Designing a minibinder against orotate phosphoribosyltransferase

The target is orotate phosphoribosyltransferase, with the sequence: MVEMGALKFGRFRLKSGKISNYYVDVKTALTRPEFLEEVARRFSELPLEYDRVAGLELGGVPLAVAVGLKKALPYVIIRKEEKSYGTGGRFVGEIPRGEVILIVEDVITTGGTTLSGIKAVREAGGVVKDVAVVVDREEGGREAIERDGATVHSLLTAADLLKVKREEGEN

The starting minibinder is: QSSSSDEESEKRRFIMLLVRVLMEENGGGGLSPVAVILFIINGVDIEAFIEFIEESDDEDEDEEEALERFLAAINQ

Structure prediction before any mutation:
Amino acid sequence: MVEMGALKFGRFRLKSGKISNYYVDVKTALTRPEFLEEVARRFSELPLEYDRVAGLELGGVPLAVAVGLKKALPYVIIRKEEKSYGTGGRFVGEIPRGEVILIVEDVITTGGTTLSGIKAVREAGGVVKDVAVVVDREEGGREAIERDGATVHSLLTAADLLKVKREEGEN
Amino acid sequence: QSSSSDEESEKRRFIMLLVRVLMEENGGGGLSPVAVILFIINGVDIEAFIEFIEESDDEDEDEEEALERFLAAINQ
């Protein structure tokens, strides 16, 4: 059965006689248990204190679940769009007033989505001190988030990825 | 130094885990580690990339070469 999401199955066939569909993003990698488990381990080992883990829809969701399970802490999902009813419409789960909330993300670029999530958590009465992210693409998002008062903790940066790219190109 | 070298090796292993799972998710064939890394770094729009290579007459260009040319084009 052919799936027709954001990719057009069979387009590469016209160039090379092969059919290619590519799903190349961090969100896709997080569907693999060996990668999700490793990311959750690394996030859990950060020397941070928090009462709950929040994941932004969609890439943050598996991260929040996995870290929450590993730390035995509750998690919450921050929806992309509010459902018309205050802060209750923005979340699946709960933001108890005064709780420290770790926000987890798959990728940050300019930081806009993350900043929206931070504001939603704070409006509900939660405290956001830290954001953990798998890949910081170094497009200004860290600076924007840190100017807003949270600290960004990234497992990888664009620079890290470029270094490995050069090493693999030499092989 | 030993600590710094160990951290670099560990980070490389983590990056290569990411690359490996994405290569496996995409069938393993035809997608190189370099291409995977470039997709991750640049957030490549696959449909835009496909349109870009379909406008080309270069039947001998491989996917990595096409991606590099695409990235050069969109960064102008």
């Amino acid at each position: 059965m052919v799936e027709m999401g954001a990719l057009k199955f069979g387009r590469f066939r016209l160039k090379s006689g092969k059919i290619s569909n590519y799903y190349v993003d961090v969100k896709t990698a997080l569907t693999r248990p060996e990668f999700l488990e490793e990311v959750a381990r690394r996030f859990s080992e950060l020397p941070l204190e928090y009462d709950r883990v929040a994941g932004l829809e969609l890439g943050g969701v598996p991260l929040a679940v996995a870290v929450g399970l590993k730390k035995a802490l509750p998690y919450v999902i921050i929806r992309k769009e509010e459902k018309s009813y205050g802060t209750g419409g923005r979340f699946v789960g709960e933001i108890p007033r005064g709780e420290v909330i770790l926000i987890v993300e798959d990728v940050i670029t300019t930081g806009g989505t993350t900043l929206s999530g931070i504001k939603a958590v704070r409006e509900a009465g939660g405290v956001v001190k830290d954001v953990a992210v798998v890949v910081d693409r170094e497009e200004g998002g860290r600076e924007a988030i840190e100017r807003d008062g949270a600290t960004v903790h990234s497992l990888l940066t664009a620079a890290d990825l470029l270094k490995v790219k050069r090493e693999e190109g030499e092989n | 130094q030993s600590s710094s070298s160990d951290e670099e090796s560990e980070k490389r292993r983590f990056i290569m885990l990411l690359v490996r799972v994405l290569m496996e998710e995409n069938g393993g064939g035809g997608l190189s580690p370099v291409a995977v890394i470039l997709f991750i770094i640049n957030g490549v729009d696959i449909e835009a990339f496909i349109e870009f290579i379909e406008e080309s007459d270069d039947e001998d260009e491989d996917e990595e070469e096409a991606l590099e040319r695409f990235l050069a084009a969109i960064n102008q």

All structures and effects here are computed, not measured, and come from comparing predicted interfaces.

1. What happens when the binder takes I15V+E63K? Binding is predicted to weaken greatly. Ile15, in the binder's first helix, nestles among target Leu156, Asp160, Leu161 and Val164, while binder Glu63, in the fourth helix, only grazes target Phe12. The candidate has no reliable placement on the target. Valine may underfill the hydrophobic patch, but the charge reversal could also matter.

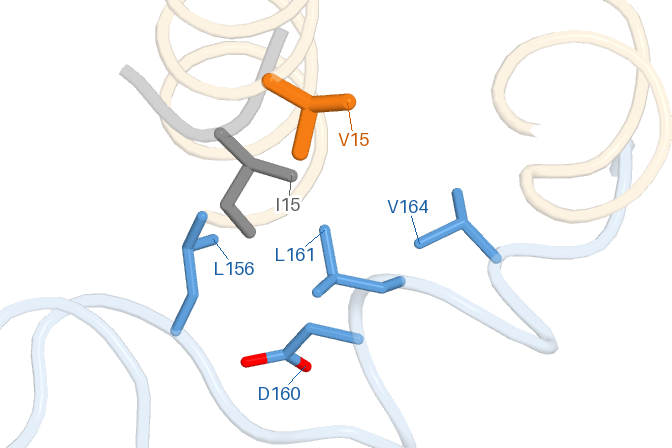
I15V beside target Leu156, Asp160, Leu161 and Val164, with the old side chain gray, the new one orange and target residues blue. Dashes in these pictures mark polar contacts in a single prediction; the description keeps to bonds found in a majority of the models.

2. How does the starting design respond to E10L+E47D+E63L? A large loss is predicted, and the binding position becomes uncertain. Leucine cannot keep the salt bridge from binder Glu10 to target Arg42, which is one plausible cause. Binder Glu47, in the third helix, has no stable contact to lose, and Glu63 has very little.

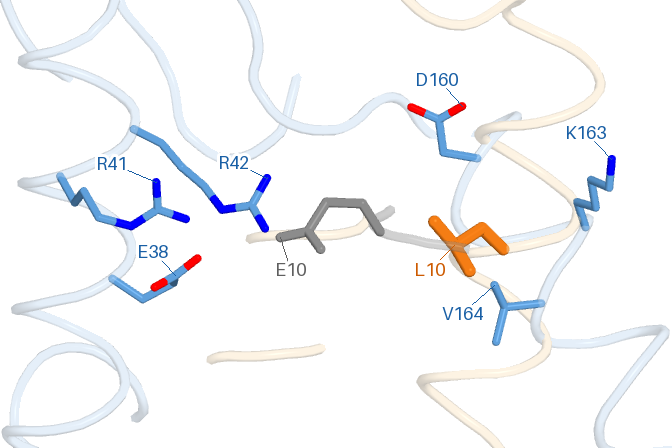
E10L overlaid on the earlier pose, near target Glu38, Arg41 and Arg42.

3. What do the aromatic mutations L22F+V34Y+E47Y bring? They are expected to reduce affinity. Binder Phe22 meets the same target residues as the leucine: Val24, Asp25, Thr28 and Ala29. Binder Tyr34, in the second helix, adds a hydrogen bond to target Lys165 but gives up Glu168, and Tyr47 only brushes the target. The binder shifts, and its Arg12 and Met16 also lose target Glu168, suggesting that the added bulk disturbs the fit.

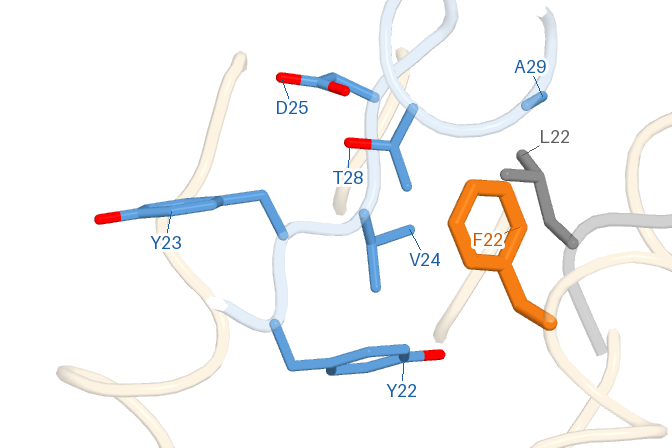
L22F with target Val24, Asp25, Thr28 and Ala29.

4. Does D45P+E63Q make a difference? Predicted binding is about the same, and the starting design stays. Binder position 45 lies in a loop and makes no lasting contact as aspartate or proline. Gln63 skims target Phe12 just as the glutamate does, so the negative charge there seems dispensable.

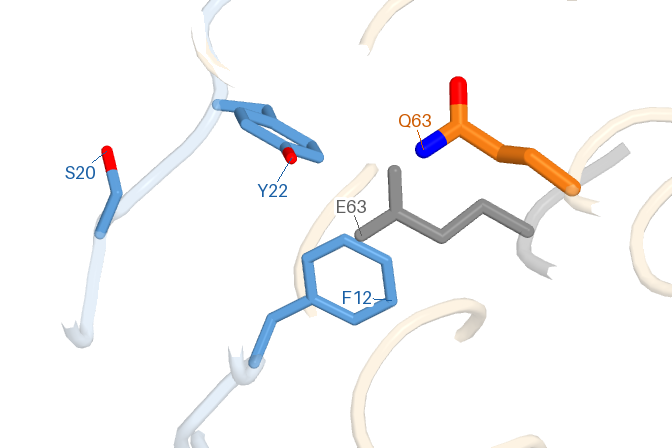
E63Q near target Phe12, Ser20 and Tyr22.

5. Where does V36E+F39Y+E68L lead? It leads to a steep predicted loss, with no dependable model of the complex. Val36 and Phe39, in the binder's second helix, both rest against target Val24, whereas binder Glu68 barely reaches target Lys165. Placing a carboxylate and a hydroxyl by a hydrophobic contact may be costly, because polar groups need partners to replace the water they shed.

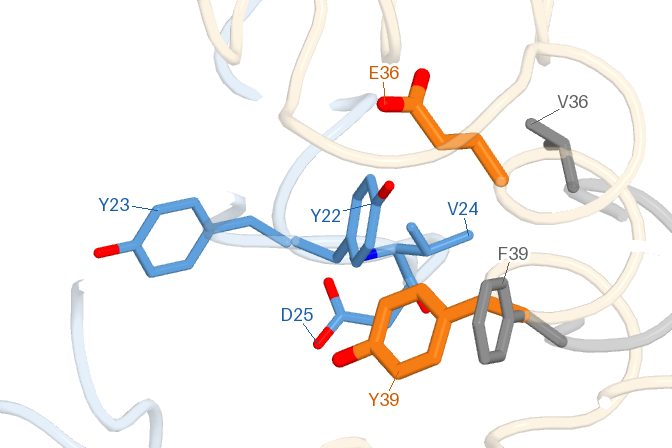
V36E+F39Y overlaid on the earlier pose, beside target Tyr22, Tyr23, Val24 and Asp25.

6. What about R12N+P33R+L38I? Affinity is expected to fall sharply, and the binder's placement is unresolved. Binder Arg12 lies against target Val164 and forms salt bridges with Glu167 and Glu168, which a short, neutral asparagine cannot replace. Binder Pro33 grazes target Glu168 and binder Leu38 touches target Lys165, so changes to the second helix may contribute too.

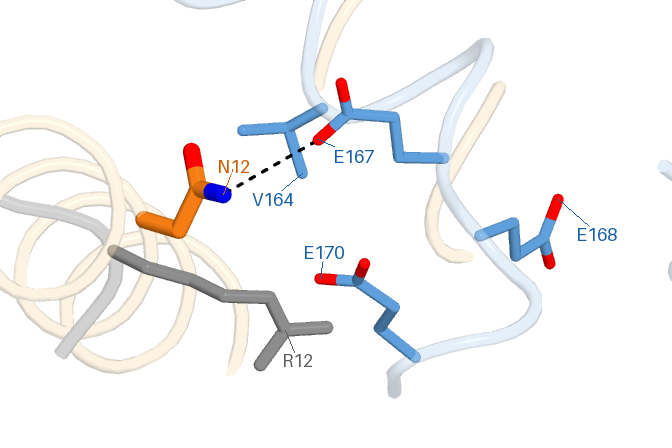
R12N near target Val164, Glu167 and Glu168.

7. How does E10Y+G43E+E63F fare? It is predicted to weaken binding severely, leaving no trustworthy arrangement to inspect. Tyrosine, like leucine before it, removes the charge that pairs binder Glu10 with target Arg42. Binder Gly43 sits in a loop near target Arg137, where glutamate might restrict the backbone. Both candidates lacking Glu10 also alter position 63, so the bridge's importance remains an inference.

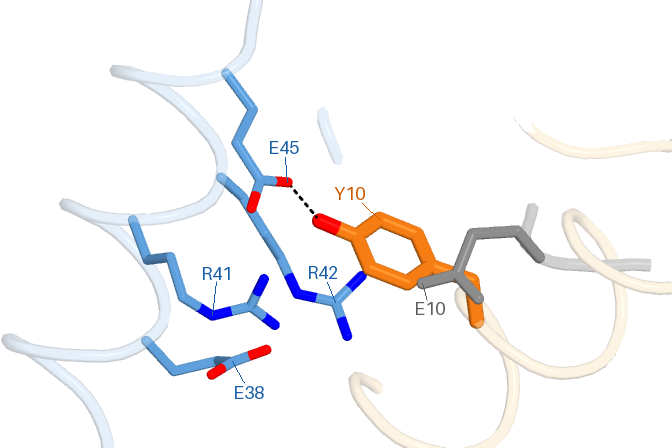
E10Y near target Glu38, Arg41 and Arg42.

8. What follows from D57E+E63W? The result is a large predicted loss, with no well-defined complex. Binder Asp57 is a loop residue without a regular target partner, and Glu63 has only its faint touch on target Phe12. Tryptophan may be too bulky there, but the contacts do not explain the result.

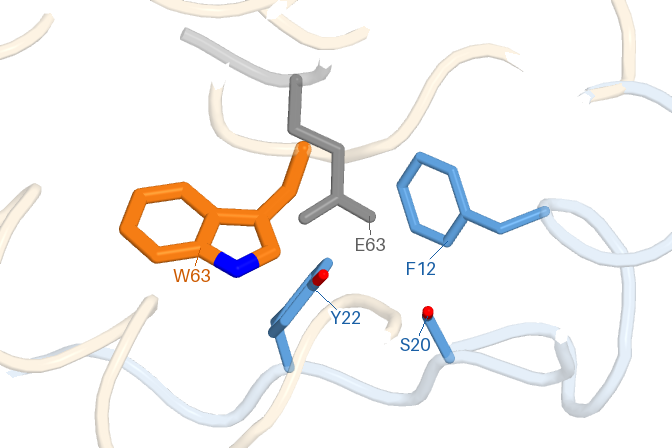
E63W overlaid on the earlier pose, near target Phe12, Ser20 and Tyr22.

9. What is the effect of N26F+E63D? Expected affinity hardly moves, and neither mutation is kept. Asn26, in the binder's first helix, touches target Tyr22 and Tyr23 and hydrogen-bonds to the Tyr23 backbone. Phenylalanine gives up that bond but extends to target Val24, perhaps an even trade. Binder Glu25 loses target Thr28, binder Leu31 loses target Tyr22, and Asp63 makes no steady contact.

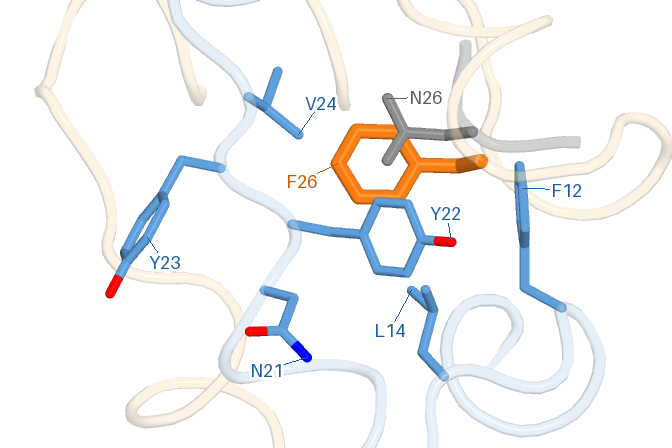
N26F with target Tyr22, Tyr23 and Val24.

10. And N42S+E68V? No real change in binding is predicted, so the starting design remains. Binder residue 42 hydrogen-bonds to target Arg137 through its backbone, which serine can do as well as asparagine. Val68 drops a marginal contact with target Lys165, while binder Ile50 picks up target Leu14.

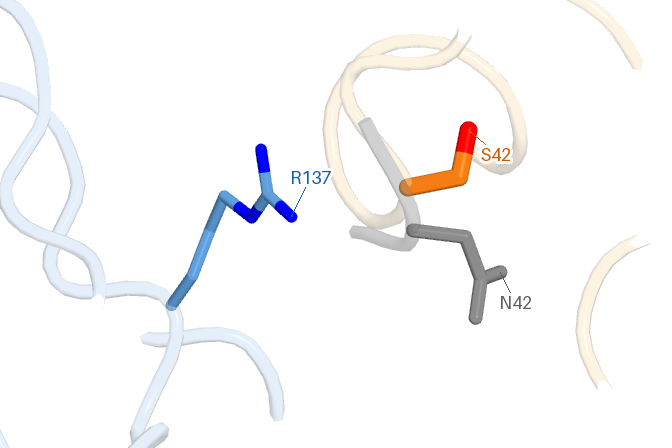
N42S beside target Arg137.

11. What comes of M16F+I50L+N75Q? Affinity is expected to drop a long way, and the binder finds no convincing position. Binder Met16 leans on target Glu168, binder Ile50 leans on target Phe12, and binder Asn75 has no regular contact. A rigid ring at 16 or different branching at 50 could upset the packing, though hydrophobic character is preserved at both.

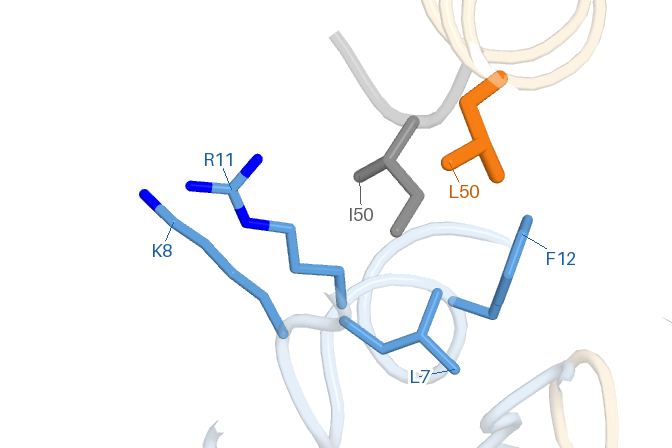
I50L overlaid on the earlier pose, near target Leu7, Arg11 and Phe12.

12. How does the binder take to F14E+L18Q? A heavy loss is predicted, with no reliable bound arrangement. Binder Phe14 lies among target Phe35, Glu38, Val39, Arg42, Leu155 and Leu156, and binder Leu18 also meets Phe35. Polar replacements probably strip away the heart of this hydrophobic contact, and Glu14 could also repel target Glu38.

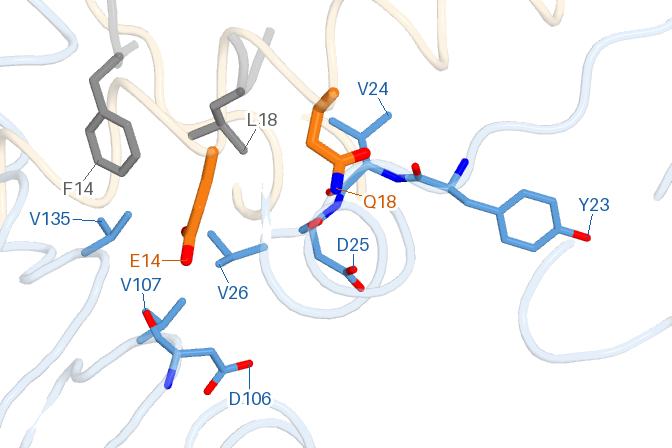
F14E+L18Q overlaid on the earlier pose, with target residues including Val24, Val26 and Val135.

13. What does V21F+F39Y do? It is predicted to weaken binding. Binder Phe21 still meets target Arg32, Glu34 and Phe35, but loses the valine's contact with Ala29 and its backbone hydrogen bond to Arg32. Next door, binder Leu22 loses target Asp25 and Thr28, as though the ring props the helix away. Binder Tyr39 stays against target Val24, so F39Y need not unseat the binder, although it may share in the loss.

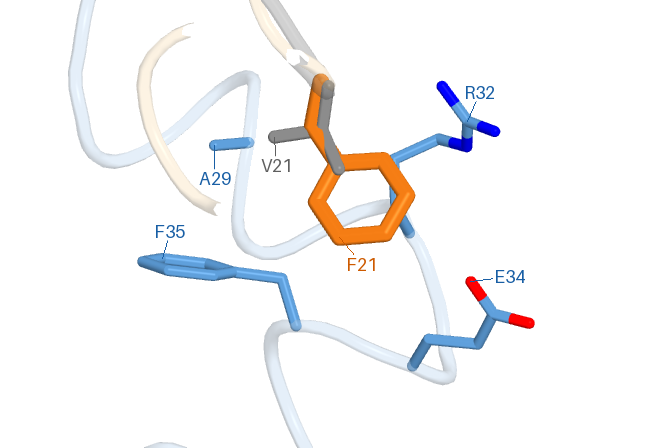
V21F with target Ala29, Arg32, Glu34 and Phe35.

14. How does E25I+I41V+E47D compare? It is expected to enhance affinity, and all three mutations carry forward as the best design so far. Binder Ile25 keeps target Thr28 and adds Arg32, probably using the nonpolar parts of those side chains. Binder Val41 retains its backbone hydrogen bond to target Arg137 and its contacts with Leu161 and Leu162, and now reaches Ala158. Binder Asp47 has no steady partner, and the backbone bond from binder Val21 to target Arg32 disappears. Better packing at 25 or 41 is a plausible explanation, but neither is isolated.

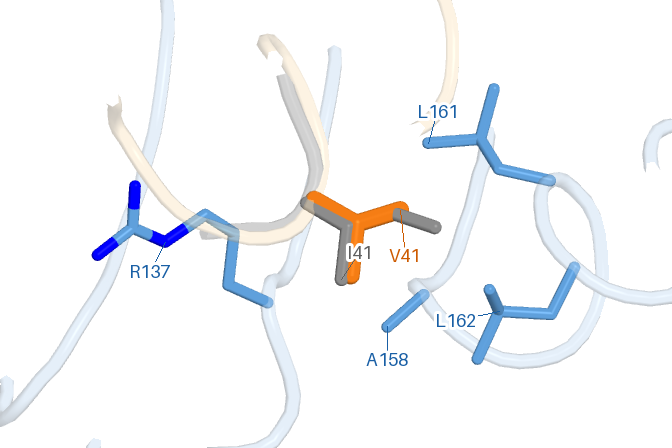
I41V with target Arg137, Ala158, Leu161 and Leu162.

15. What happens when I25M+E63R is added to that design? Predicted binding weakens greatly. Binder Met25 still touches target Thr28 and Arg32, while Arg63 loses the glutamate's light contact, by now with target Tyr22. The binder moves: its Phe14 gains target Val134, but its Met16 leaves Glu168 and its Leu22 leaves Asp25 and Thr28. Either the longer methionine or the reversed charge could be responsible.

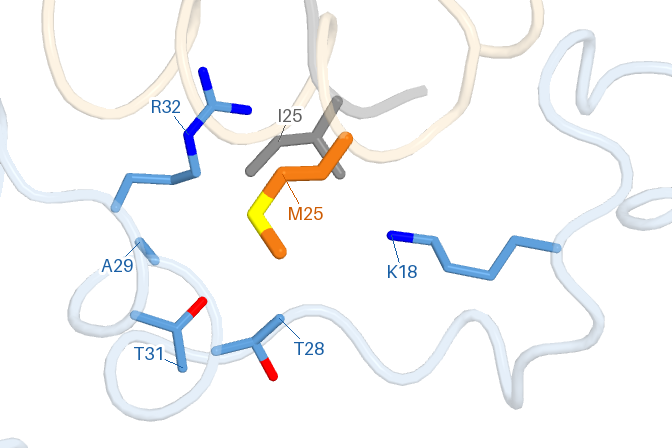
I25M near target Thr28, Ala29 and Arg32.

16. What does N42H+I46V bring to the best design so far? It brings a predicted gain, and both mutations are kept. Binder Asn42 only grazes target Arg137 at this stage, and with histidine the backbone hydrogen bond returns. Binder Val46 touches target Val24 as well as Tyr22. Nearby, binder Phe39 gains target Phe12, and binder Asp47 meets target Asn21 and hydrogen-bonds to the Tyr22 backbone. The smaller valine may let the third helix settle closer, though the credit belongs to the pair.

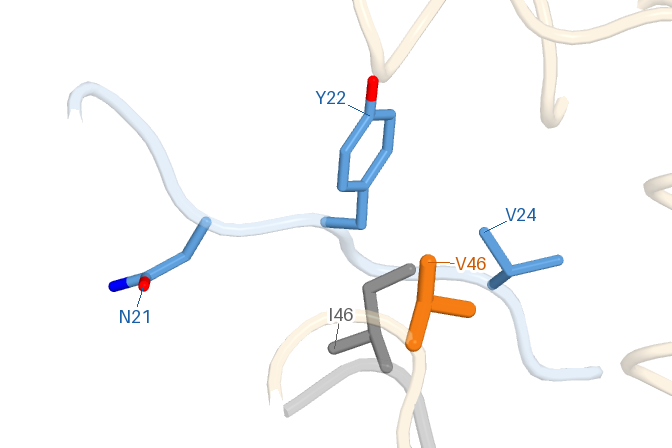
I46V with target Asn21, Tyr22 and Val24.

17. How does that design respond to N26F+G29L+I40V? Affinity is expected to decline. Binder Phe26 touches target Tyr22, Val24 and Thr28 but lacks the hydrogen bond to the Tyr23 backbone. Gly29, in a binder loop, has a backbone hydrogen bond to target Tyr22, which leucine trades for contact with Ile19. Binder position 40 remains marginal. The binder shifts, pulling its Leu31 off target Tyr22 and its Val36 off Val24. Since N26F appeared earlier without a net cost, the loop mutation is a reasonable suspect.

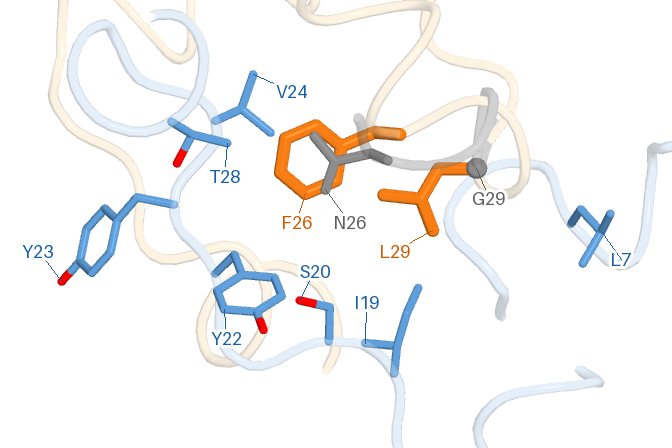
N26F+G29L near target Ile19, Tyr22, Tyr23, Val24 and Thr28.

18. What results from L22S+I37F+D47I? A large loss is predicted, and the complex becomes uncertain. Serine is probably too small and polar to replace binder Leu22 against target Val24, Asp25, Thr28 and Ala29. Phenylalanine may crowd the place binder Ile37 holds among target Leu161, Val164 and Lys165. Isoleucine also cannot supply the side-chain hydrogen bond from binder Asp47 to the target's Tyr22 backbone.

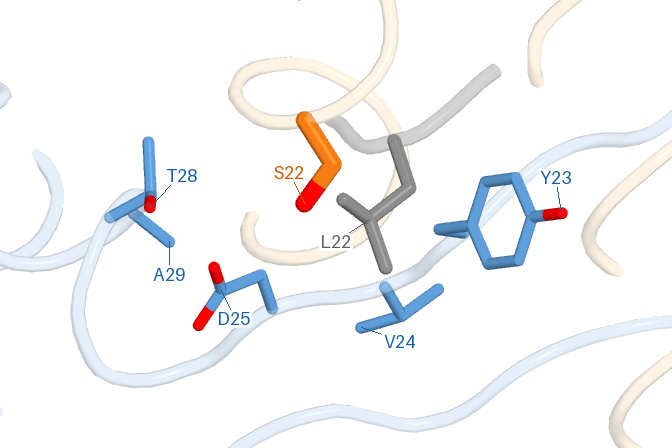
L22S near target Val24, Asp25, Thr28 and Ala29.

The best design overall is candidate 16, which carries E25I+I41V+N42H+I46V+E47D. It has a confidently modelled interface and is predicted to bind far more strongly than the starting design.

Its sequence is: QSSSSDEESEKRRFIMLLVRVLMEINGGGGLSPVAVILFIVHGVDVDAFIEFIEESDDEDEDEEEALERFLAAINQ

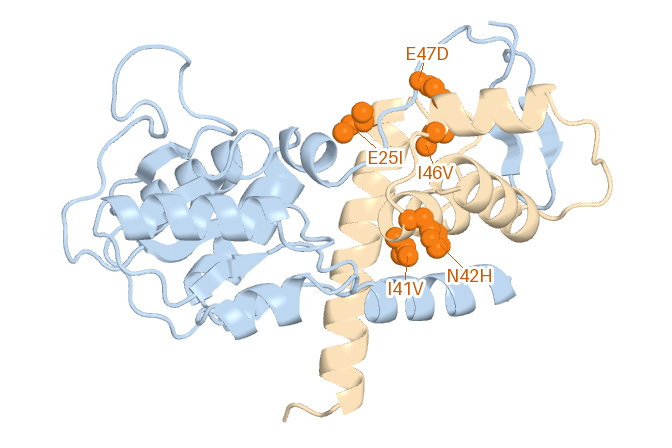
The whole final complex, with the target pale blue, the binder pale orange and side chains that differ from the start as orange spheres.

So what does this target want from a binder? The predictions favor a hydrophobic face on the first helix: an aromatic Phe14 and aliphatic Ile15, Leu18, Val21 and Leu22, covering target Ala29, Phe35, Leu156 and Leu161. They favor compact, branched side chains at binder positions 25, 36, 37, 41 and 46, set against target Thr28, Val24 and the stretch from Ala158 to Lys165.

Around that core, the favored design keeps complementary charges, with binder Glu10 facing target Arg42 and binder Arg12 facing target Glu167 and Glu168. Binder Asn26, Gly29 and Asp47 hydrogen-bond to target Tyr22 or Tyr23, and the backbone at binder positions 41 and 42 holds target Arg137.

The predictions disfavor polar residues in the hydrophobic face, aromatic rings at binder positions 21, 22 and 37, and positive or large hydrophobic residues at 63, where glutamine and aspartate appear tolerated. Every candidate combines mutations, so these preferences are inferences from groups of changes.